Nanobody variants against ribosomal RNA large subunit methyltransferase H

The target was ribosomal RNA large subunit methyltransferase H, a bacterial enzyme that methylates 23S ribosomal RNA. The binder was a 123-residue nanobody (VHH).

Target sequence: MKLRLICVGKLAEAWQRQAADEYAGRLQRYFPLEIVELKEEKGGRKGDVSGLLKREGDRILEKVPPQSFLLVLDERGRQFGSEQLAEKLGDEMLHGGRDWCLVIGGPYGLDPRLRQRADQLLSLSKMTFTHQMARIFLLEQLYRSSTILRNEPYHNR

Starting nanobody: EVQLLESGGGEVQPGGSLRLSCAASGFTISSYVMSWYRQAPGKQREWVSVIFIGPLILYAESVKGRFTISRDNAKNTLYLQMSSLRAEDTAVYYCAKVKADIDFSPGVEFLYWGQGTLVTVKP

Predicted starting complex, target first:
């Protein structure tokens, strides 16, 4: 089971990049992981948000493997606790064995086609984070869920 | 309403120690990524240390081994223990909280700042 994380834009702060690298490195011990960082679509000085989202969505969809289980981060998505996410990972490993593709949209939001195509809409918490922080928290949650699957110390119930 | 109140700054000799405190109100610090930043005169504000919701703690290379970030959840207070202070550590130190906001508009700040506390390391 391989993980692909598609995300939009660069992490602005050095500590954000360090945190993402730390959790990505830890997660690699459990699953092969590829992070695909797409450039943000430029709205130009007079940006067309709808057209921008469509072009960004086209680039994201191009990177989604055709037979993967597609998870999309969305405020309207189901909020999983770490144990529930671990159960989902475990079930997919046992029954389907599909690779996972996770998508985090850019600062302008998410192309509706990605919501329609998603096999699972996922919410990280009741609070909404910037797309930059969402990347860090998603990596941490995947790592935490992996430690639960392997019954390793990290997660506190 | 979110409030961050830094304290513990002052003058210190090179090699000395100080402990900065940040009393938080309006939110629970254990539920957020918390950080210390600093700004020396004429310089850009730079990150010093970040403490995550989980066990991850990060330090800027310039302070590793000299500074320790921590928090006391019962007191809702963030700390920065500074030791082996150098002249280049002279700055206003700011406590910061990662803003949990639904507004994703470009240019919107994701950090909420305190007012800062001045640390002066004598030449």
């Amino acid at each position: 089971m391989k993980l692909r994380l598609i995300c939009v834009g660069k992490l602005a702060e050095a500590w954000q990049r360090q945190a993402a690298d730390e959790y990505a490195g830890r997660l690699q011990r459990y699953f092969p992981l590829e992070i695909v960082e797409l450039k943000e679509e430029k709205g130009g000085r007079k940006g067309d948000v709808s057209g921008l989202l469509k072009r960004e969505g086209d680039r994201i969809l191009e990177k989604v493997p055709p037979q993967s289980f597609l998870l999309v981060l969305d405020e309207r998505g189901r909020q999983f606790g770490s144990e529930q996410l671990a159960e989902k990972l475990g079930d997919e490993m046992l029954h389907g064995g599909r690779d996972w593709c996770l998508v985090i949209g850019g600062p302008y939001g998410l192309d509706p086609r990605l919501r329609q195509r998603a096999d699972q809409l996922l919410s990280l918490s009741k609070m909404t984070f910037t797309h930059q922080m969402a990347r860090i928290f998603l990596l941490e949650q995947l790592y935490r869920s992996s430690t639960i699957l392997r019954n390793e110390p990290y997660h506190n119930r | 309403e979110v409030q961050l109140l830094e304290s513990g700054g002052g003058e210190v000799q090179p090699g000395g120690s100080l402990r900065l405190s940040c009393a938080a109100s309006g939110f629970t610090i254990s539920s957020y990524v918390m950080s210390w930043y600093r700004q020396a005169p004429g310089k850009q504000r730079e990150w010093v240390s970040v403490i995550f919701i989980g066990p991850l703690i990060l330090y800027a290379e310039s302070v590793k081994g000299r500074f320790t970030i921590s928090r006391d959840n019962a007191k809702n207070t963030l700390y920065l223990q500074m030791s082996s202070l150098r002249a280049e550590d002279t700055a206003v130190y700011y406590c910061a909280k990662v803003k949990a906001d639904i507004d994703f508009s470009p240019g919107v700040e994701f950090l909420y700042w305190g007012q800062g506390t001045l640390v002066t390391v004598k030449p």

The site on the target was a largely hydrophobic helical surface that included Trp15, Gln18, Ala19, Tyr23, Met133 and Phe137. Loops around it contributed Glu13, Pro107, Tyr108, the stretch from Lys126 to Thr130, and Tyr154. Numbering is sequential along each chain and follows no antibody scheme.

The starting nanobody surrounded target Trp15 with Val33 of CDR1, framework Tyr37 and Trp47, Val50, Phe52 and Leu58 of CDR2, and Val98 and Phe110 of CDR3. Elsewhere, binder Tyr32, Ile102 and Pro55 lay against target Met127, Thr128 and Tyr154, respectively.

All structures and outcomes here were computed, and none was measured by experiment. Each variant carried swaps in the nanobody and was compared with the baseline, the best design at that point.

1. L56V with A100K was predicted to be a large regression from the baseline. Binder Leu56, in CDR2, had rested on target Ala19 and Tyr23, while Ala100, in CDR3, only grazed target Met127, Thr128 and Phe129. The variant could not be placed reliably, so it had no new contacts to read. Valine may have been too short to reach the helix, or lysine too bulky for the space beside the loop, but the two effects could not be separated.

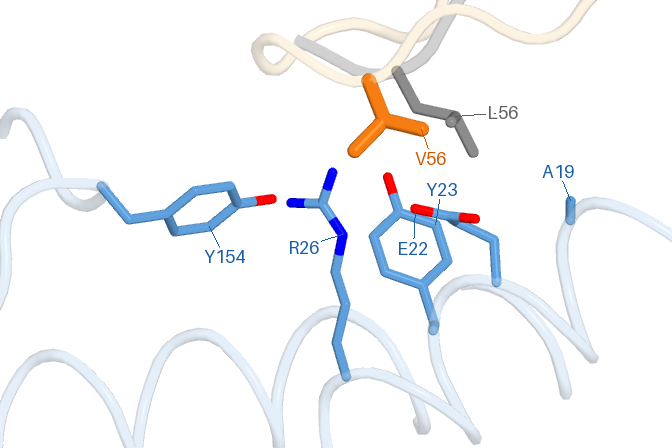
L56V is shown with the old side chain in gray, the new one in orange, and target Ala19, Glu22, Tyr23, Arg26 and Tyr154 in blue. The close-ups each come from a single predicted structure, whose polar contacts are dashed; the text goes by what most predictions agree on, which may be fewer bonds.

2. The F110A variant was one to drop, with far weaker predicted binding. Binder Phe110, in CDR3, had spread its ring across target Glu13, Trp15 and Met133. With only a methyl group there, no convincing model of the complex emerged. The ring probably supplied hydrophobic cover for target Trp15 that the neighbouring binder residues could not replace.

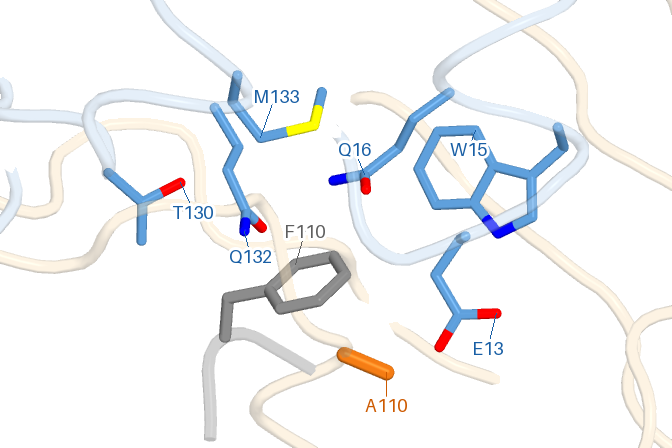
F110A is shown with target Glu13, Trp15, Gln16, Thr130, Gln132 and Met133, the variant overlaid on the earlier pose.

3. Basically, F104L pushed predicted binding sharply upward. Binder Phe104, in CDR3, had only brushed target Pro107, whereas the leucine settled against target Thr130. The smaller, branched side chain may have fitted this loop surface more readily than a flat ring. The gain came even though binder Phe110 lost its contact with target Met133. This variant became the baseline.

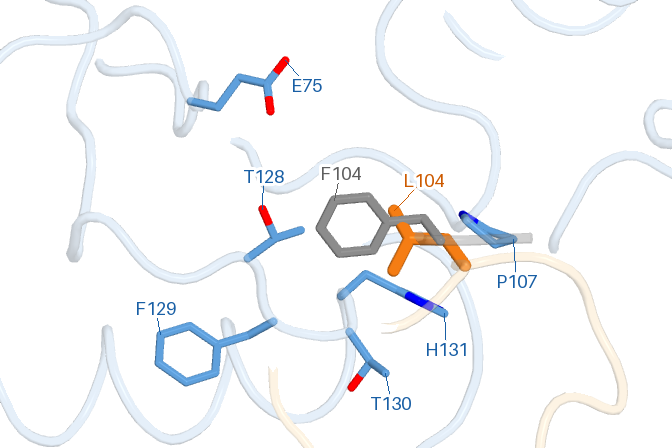
F104L is shown with target Glu75, Pro107, Thr128, Phe129, Thr130 and His131.

4. A100L, compared with the new baseline, was predicted to reduce affinity. Binder Ala100 by now sat against target Met127 and Phe129. Leucine met the same residues, but the backbone hydrogen bond between neighbouring binder Asp101 and target Thr128 disappeared. The extra bulk probably held the main chains apart while reaching no new partner, and alanine stayed.

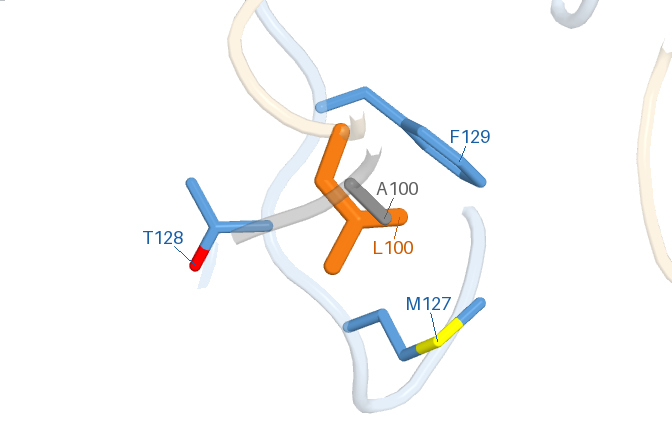
A100L is shown with target Met127, Thr128 and Phe129.

5. F110R came out as a large predicted regression from the baseline. Binder Phe110 had been lying against target Glu13 and Trp15, and with arginine the nanobody had no well-defined placement. In principle, arginine can pair with a glutamate and stack on a tryptophan. The result suggested that such possibilities were a poor substitute for a nonpolar ring here.

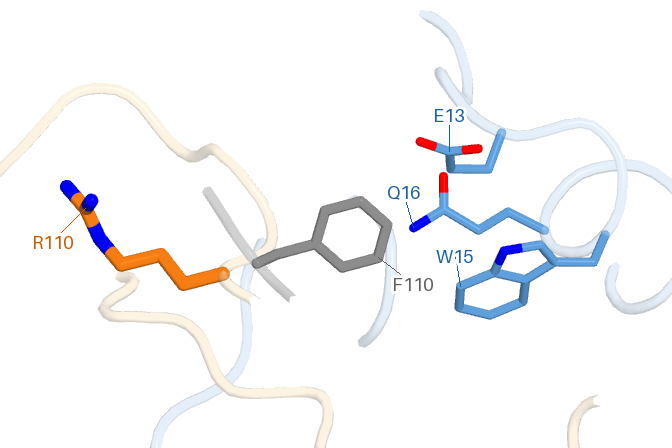
F110R is shown with target Glu13, Trp15 and Gln16.

6. The D103E variant was a keeper, predicted to bind the target better. The swap preserved the negative charge at this CDR3 position and lengthened the side chain by a methylene group. Neither aspartate nor glutamate made a consistent contact with the target, so the contacts did not explain the gain. D103E joined F104L in the baseline.

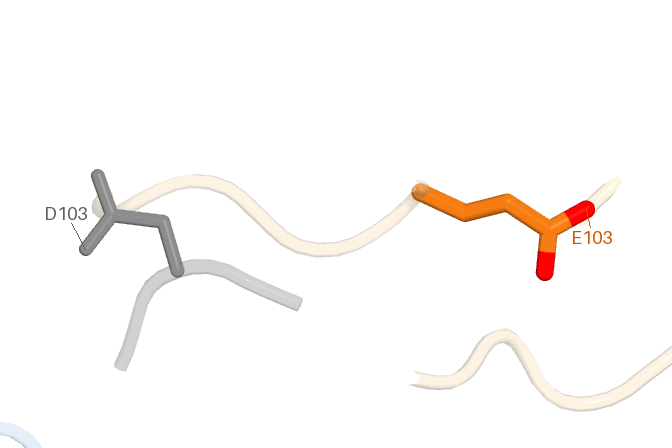
D103E is shown with the old binder overlaid on the new pose and no target residue near enough to draw.

7. K99W with F110K pushed predicted binding steeply downward. In CDR3, Lys99 had made only glancing contact with target Phe129, while Phe110 had leaned on target Glu13, Trp15 and Gln16. The variant gave no trustworthy complex. Losing the phenyl ring may have been enough, given the earlier single swaps at that position, and the effect of the tryptophan itself remained unknown.

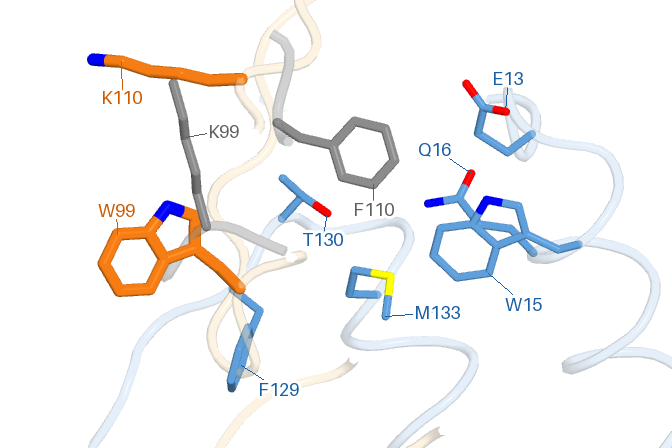
F110K and K99W are shown with target Glu13, Trp15, Gln16, Phe129, Thr130 and Met133, the variant overlaid on the earlier pose.

8. F110A, now compared with the baseline carrying F104L and D103E, was predicted to reduce affinity greatly. It removed the ring that had met target Glu13, Trp15 and Gln16, and again the nanobody could not be positioned with confidence. The improvements elsewhere in CDR3 had apparently not made binder Phe110 dispensable.

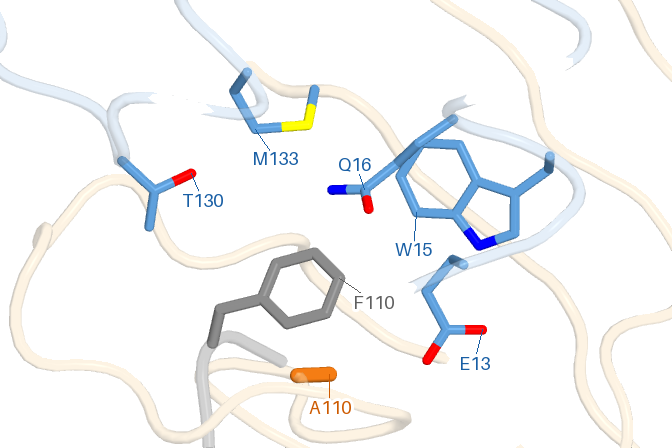
F110A is shown with target Glu13, Trp15, Gln16, Thr130 and Met133, the variant overlaid on the earlier pose.

9. I53P with K99R was a predicted improvement on the baseline. Binder Ile53, in CDR2, had skimmed target Phe137, and the proline made no lasting contact. Arg99, like the lysine before it, only grazed target Phe129. The new contacts lay elsewhere: binder Ser105 formed a backbone hydrogen bond with target Pro107, and binder Phe110 regained target Met133. Proline may have stiffened CDR2, or arginine may have adjusted the shape of CDR3, but neither swap was tested alone. Both were carried into the baseline.

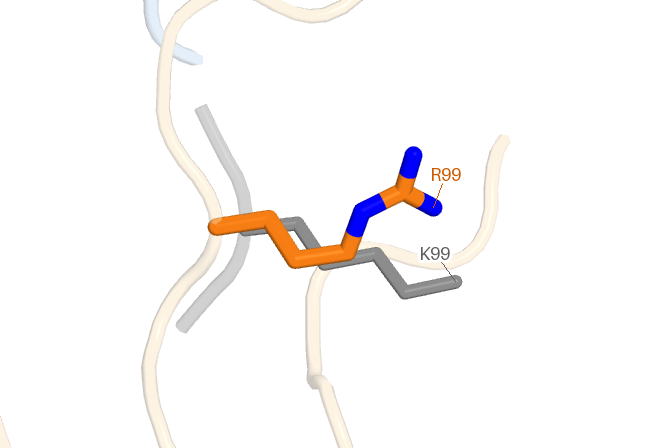
K99R is shown with no target residue near enough to draw.

10. The D101Y variant was dropped, with weaker predicted binding. Binder Asp101, in CDR3, had rested on target Met127 and hydrogen-bonded to the backbone of target Thr128 through both its main chain and its side chain. Tyrosine kept the main-chain bond and lay against target Thr128 and Phe129, but gave up the side-chain bond and the Met127 contact. Further along, binder Ser105 lost its bond to target Pro107, binder Pro106 left target Tyr108, and binder Phe110 traded target Glu13 for Thr130. The short carboxylate seemed to hold CDR3 in register better than the ring did.

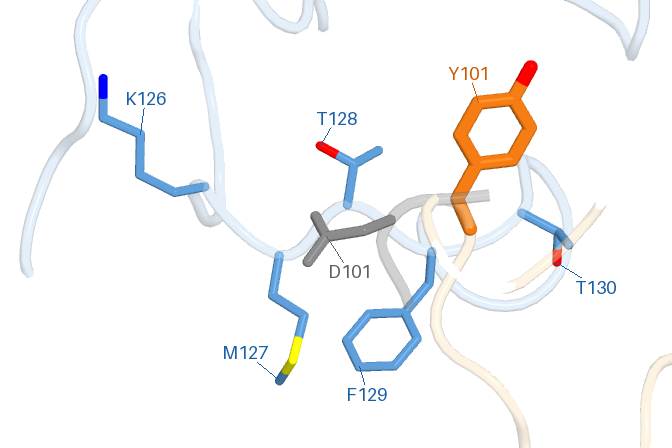
D101Y is shown with target Lys126, Met127, Thr128, Phe129 and Thr130.

11. Basically, V98A with D101P drove predicted binding far downward. Binder Val98, at the base of CDR3, had touched target Met133, and binder Asp101 had held target Met127 and Thr128. No reliable bound arrangement remained. Proline lacks both a backbone amide hydrogen and a polar side chain, so it probably could not reproduce the aspartate's bonding, while alanine offered less hydrophobic surface than valine. Either swap, or both, could have been responsible.

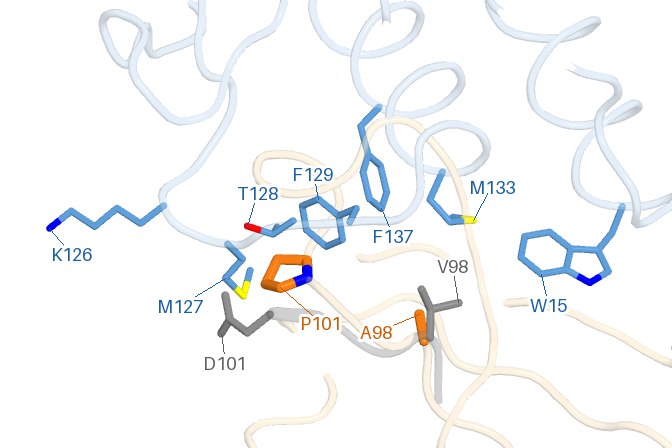
D101P and V98A are shown with target Trp15, Lys126, Met127, Thr128, Phe129, Met133 and Phe137, the variant overlaid on the earlier pose.

12. I102H, compared with the baseline, was predicted to reduce affinity by a wide margin. Binder Ile102, in CDR3, had been in light contact with target Thr128 and Thr130, and histidine brushed only Thr128. Its neighbours changed more: binder Asp101 lost its contact with target Met127 and its side-chain bond to Thr128, and binder Ser105 lost its bond to target Pro107. The beta-branched isoleucine may therefore have mattered mainly for the shape of the loop.

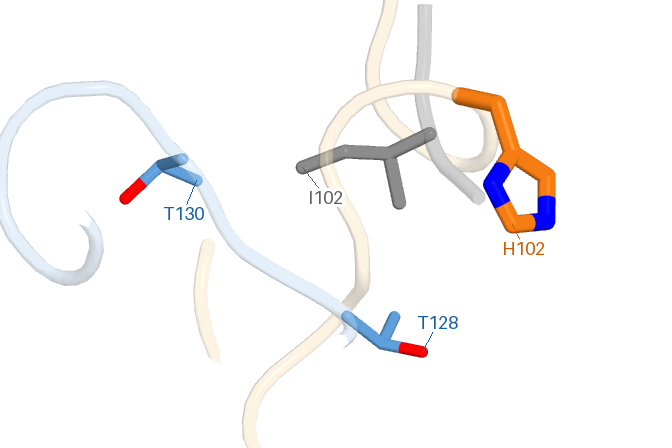
I102H is shown with target Thr128 and Thr130.

13. Y32F brought essentially no predicted change from the baseline. At this CDR1 position, both rings lay against target Met127, which suggested that the aromatic surface made the contact and the hydroxyl added little. The baseline kept its tyrosine.

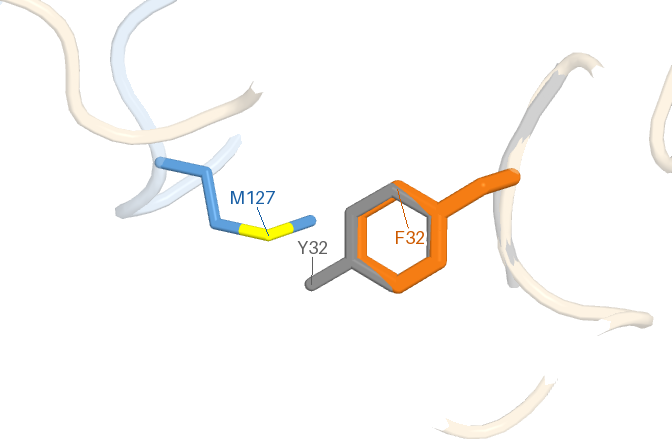
Y32F is shown with target Met127.

14. The variant with P55G and F110A was one to drop, predicted to bind far worse. Binder Pro55, in CDR2, had sat against target Tyr154, and binder Phe110 against target Glu13, Trp15, Gln16 and Met133. Neither replacement kept a stable contact. Binder Leu56 picked up target Glu22, but hydrogen bonds were lost from binder Tyr37 to target Glu13 and from binder Asp101 to target Thr128. Since F110A alone had been very costly, the glycine's share could not be judged.

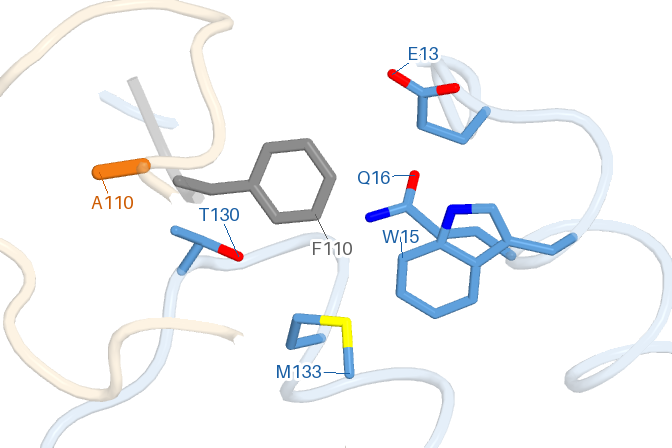
F110A is shown with target Glu13, Trp15, Gln16, Thr130 and Met133.

15. V33F sent predicted binding sharply downward. Binder Val33, in CDR1, had fitted against target Trp15 and Phe137, and with phenylalanine the modelling yielded no credible complex. Both side chains are hydrophobic, so size was the likely problem. The cluster around target Trp15 probably had no room for another ring at this position.

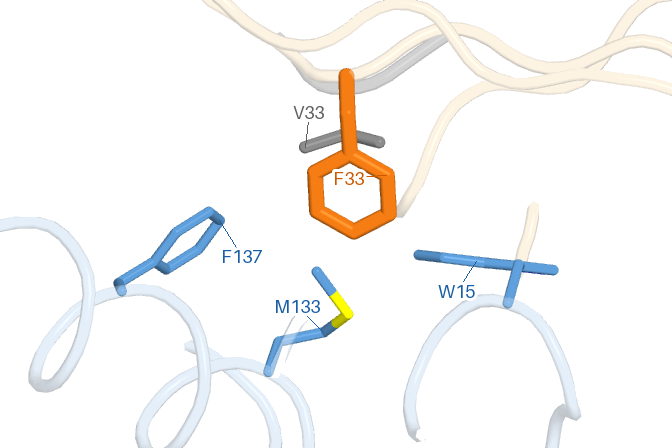
V33F is shown with target Trp15, Met133 and Phe137, the variant overlaid on the earlier pose.

16. F110S, compared with the baseline, was predicted to reduce affinity severely. Serine maintained none of the ring's contacts with target Glu13, Trp15, Gln16 and Met133. Binder Asp101 also lost its side-chain bond to target Thr128, and binder Ser105 its backbone bond to target Pro107. Together with the alanine and charged replacements, this suggested that a large nonpolar group here both covered the target and steadied the rest of CDR3.

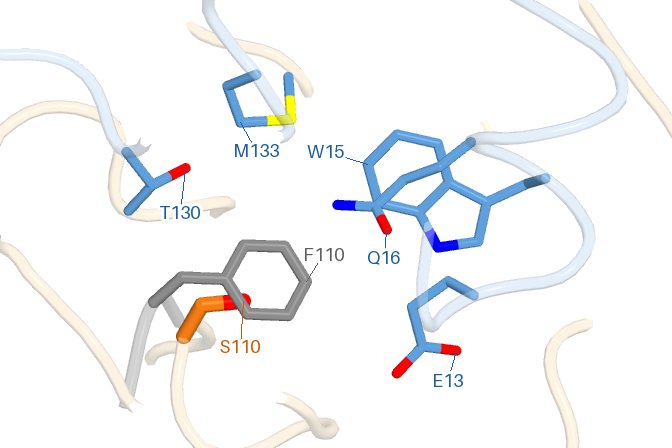
F110S is shown with target Glu13, Trp15, Gln16, Thr130 and Met133.

17. G54D with I102N was a predicted regression from the baseline. Binder Gly54, in CDR2, had scarcely reached target Arg144. Aspartate hydrogen-bonded to target Tyr23 and Tyr154, but also pressed against the like-charged target Glu140, and binder Pro55 came off Tyr154. In CDR3, Asn102 kept the isoleucine's faint contact with target Thr128 but not with Thr130. Binder Ala100 lost target Phe129, and binder Asp101 shifted its packing from target Met127 to Thr128 and Phe129. Charge repulsion, a disturbed CDR3 or both may have outweighed the new hydrogen bonds.

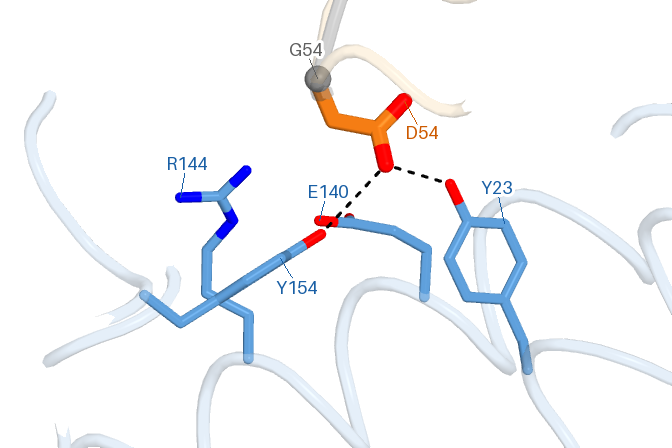
G54D is shown with target Tyr23, Glu140, Arg144 and Tyr154.

The best design overall was variant 9, which carried I53P, K99R, D103E and F104L. It was predicted to bind far better than the starting nanobody, and its interface was modelled with confidence.

Final nanobody: EVQLLESGGGEVQPGGSLRLSCAASGFTISSYVMSWYRQAPGKQREWVSVIFPGPLILYAESVKGRFTISRDNAKNTLYLQMSSLRAEDTAVYYCAKVRADIELSPGVEFLYWGQGTLVTVKP

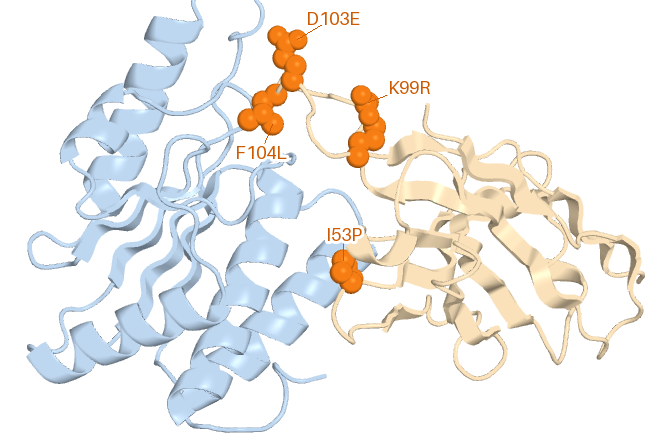
The whole final complex is shown with the target in pale blue, the binder in pale orange, and the side chains that differ from the start as orange spheres.

What the predictions favored against this target was, first, a closely fitted hydrophobic enclosure for its Trp15. On the binder, that meant a compact valine at 33 and a phenyl ring at 110. Binder Tyr37, Trp47, Val50, Phe52 and Leu58 completed the enclosure, with Tyr37 supplying hydrogen bonds, although none of these was varied. Binder Pro55, Leu56 and Val98 extended the nonpolar contact, but were changed only in pairs with other swaps.

They also favored a CDR3 lying close along the target's loops. This called for a small alanine at 100, an aspartate at 101 bonded to the backbone of target Thr128, an isoleucine at 102, and leucine in preference to phenylalanine at 104. The backbone bond from binder Ser105 to target Pro107 accompanied this arrangement. Binder Glu103 and the Pro53 and Arg99 pair were preferred despite little direct contact, and either tyrosine or phenylalanine served at 32.

The changes to avoid, by these predictions, were small or positively charged residues at binder position 110, added bulk at 33 or 100, and swaps at 101 or 102 that loosened the hydrogen bonding of CDR3. An acid beside target Glu140 was also suspect, though it was never tested alone.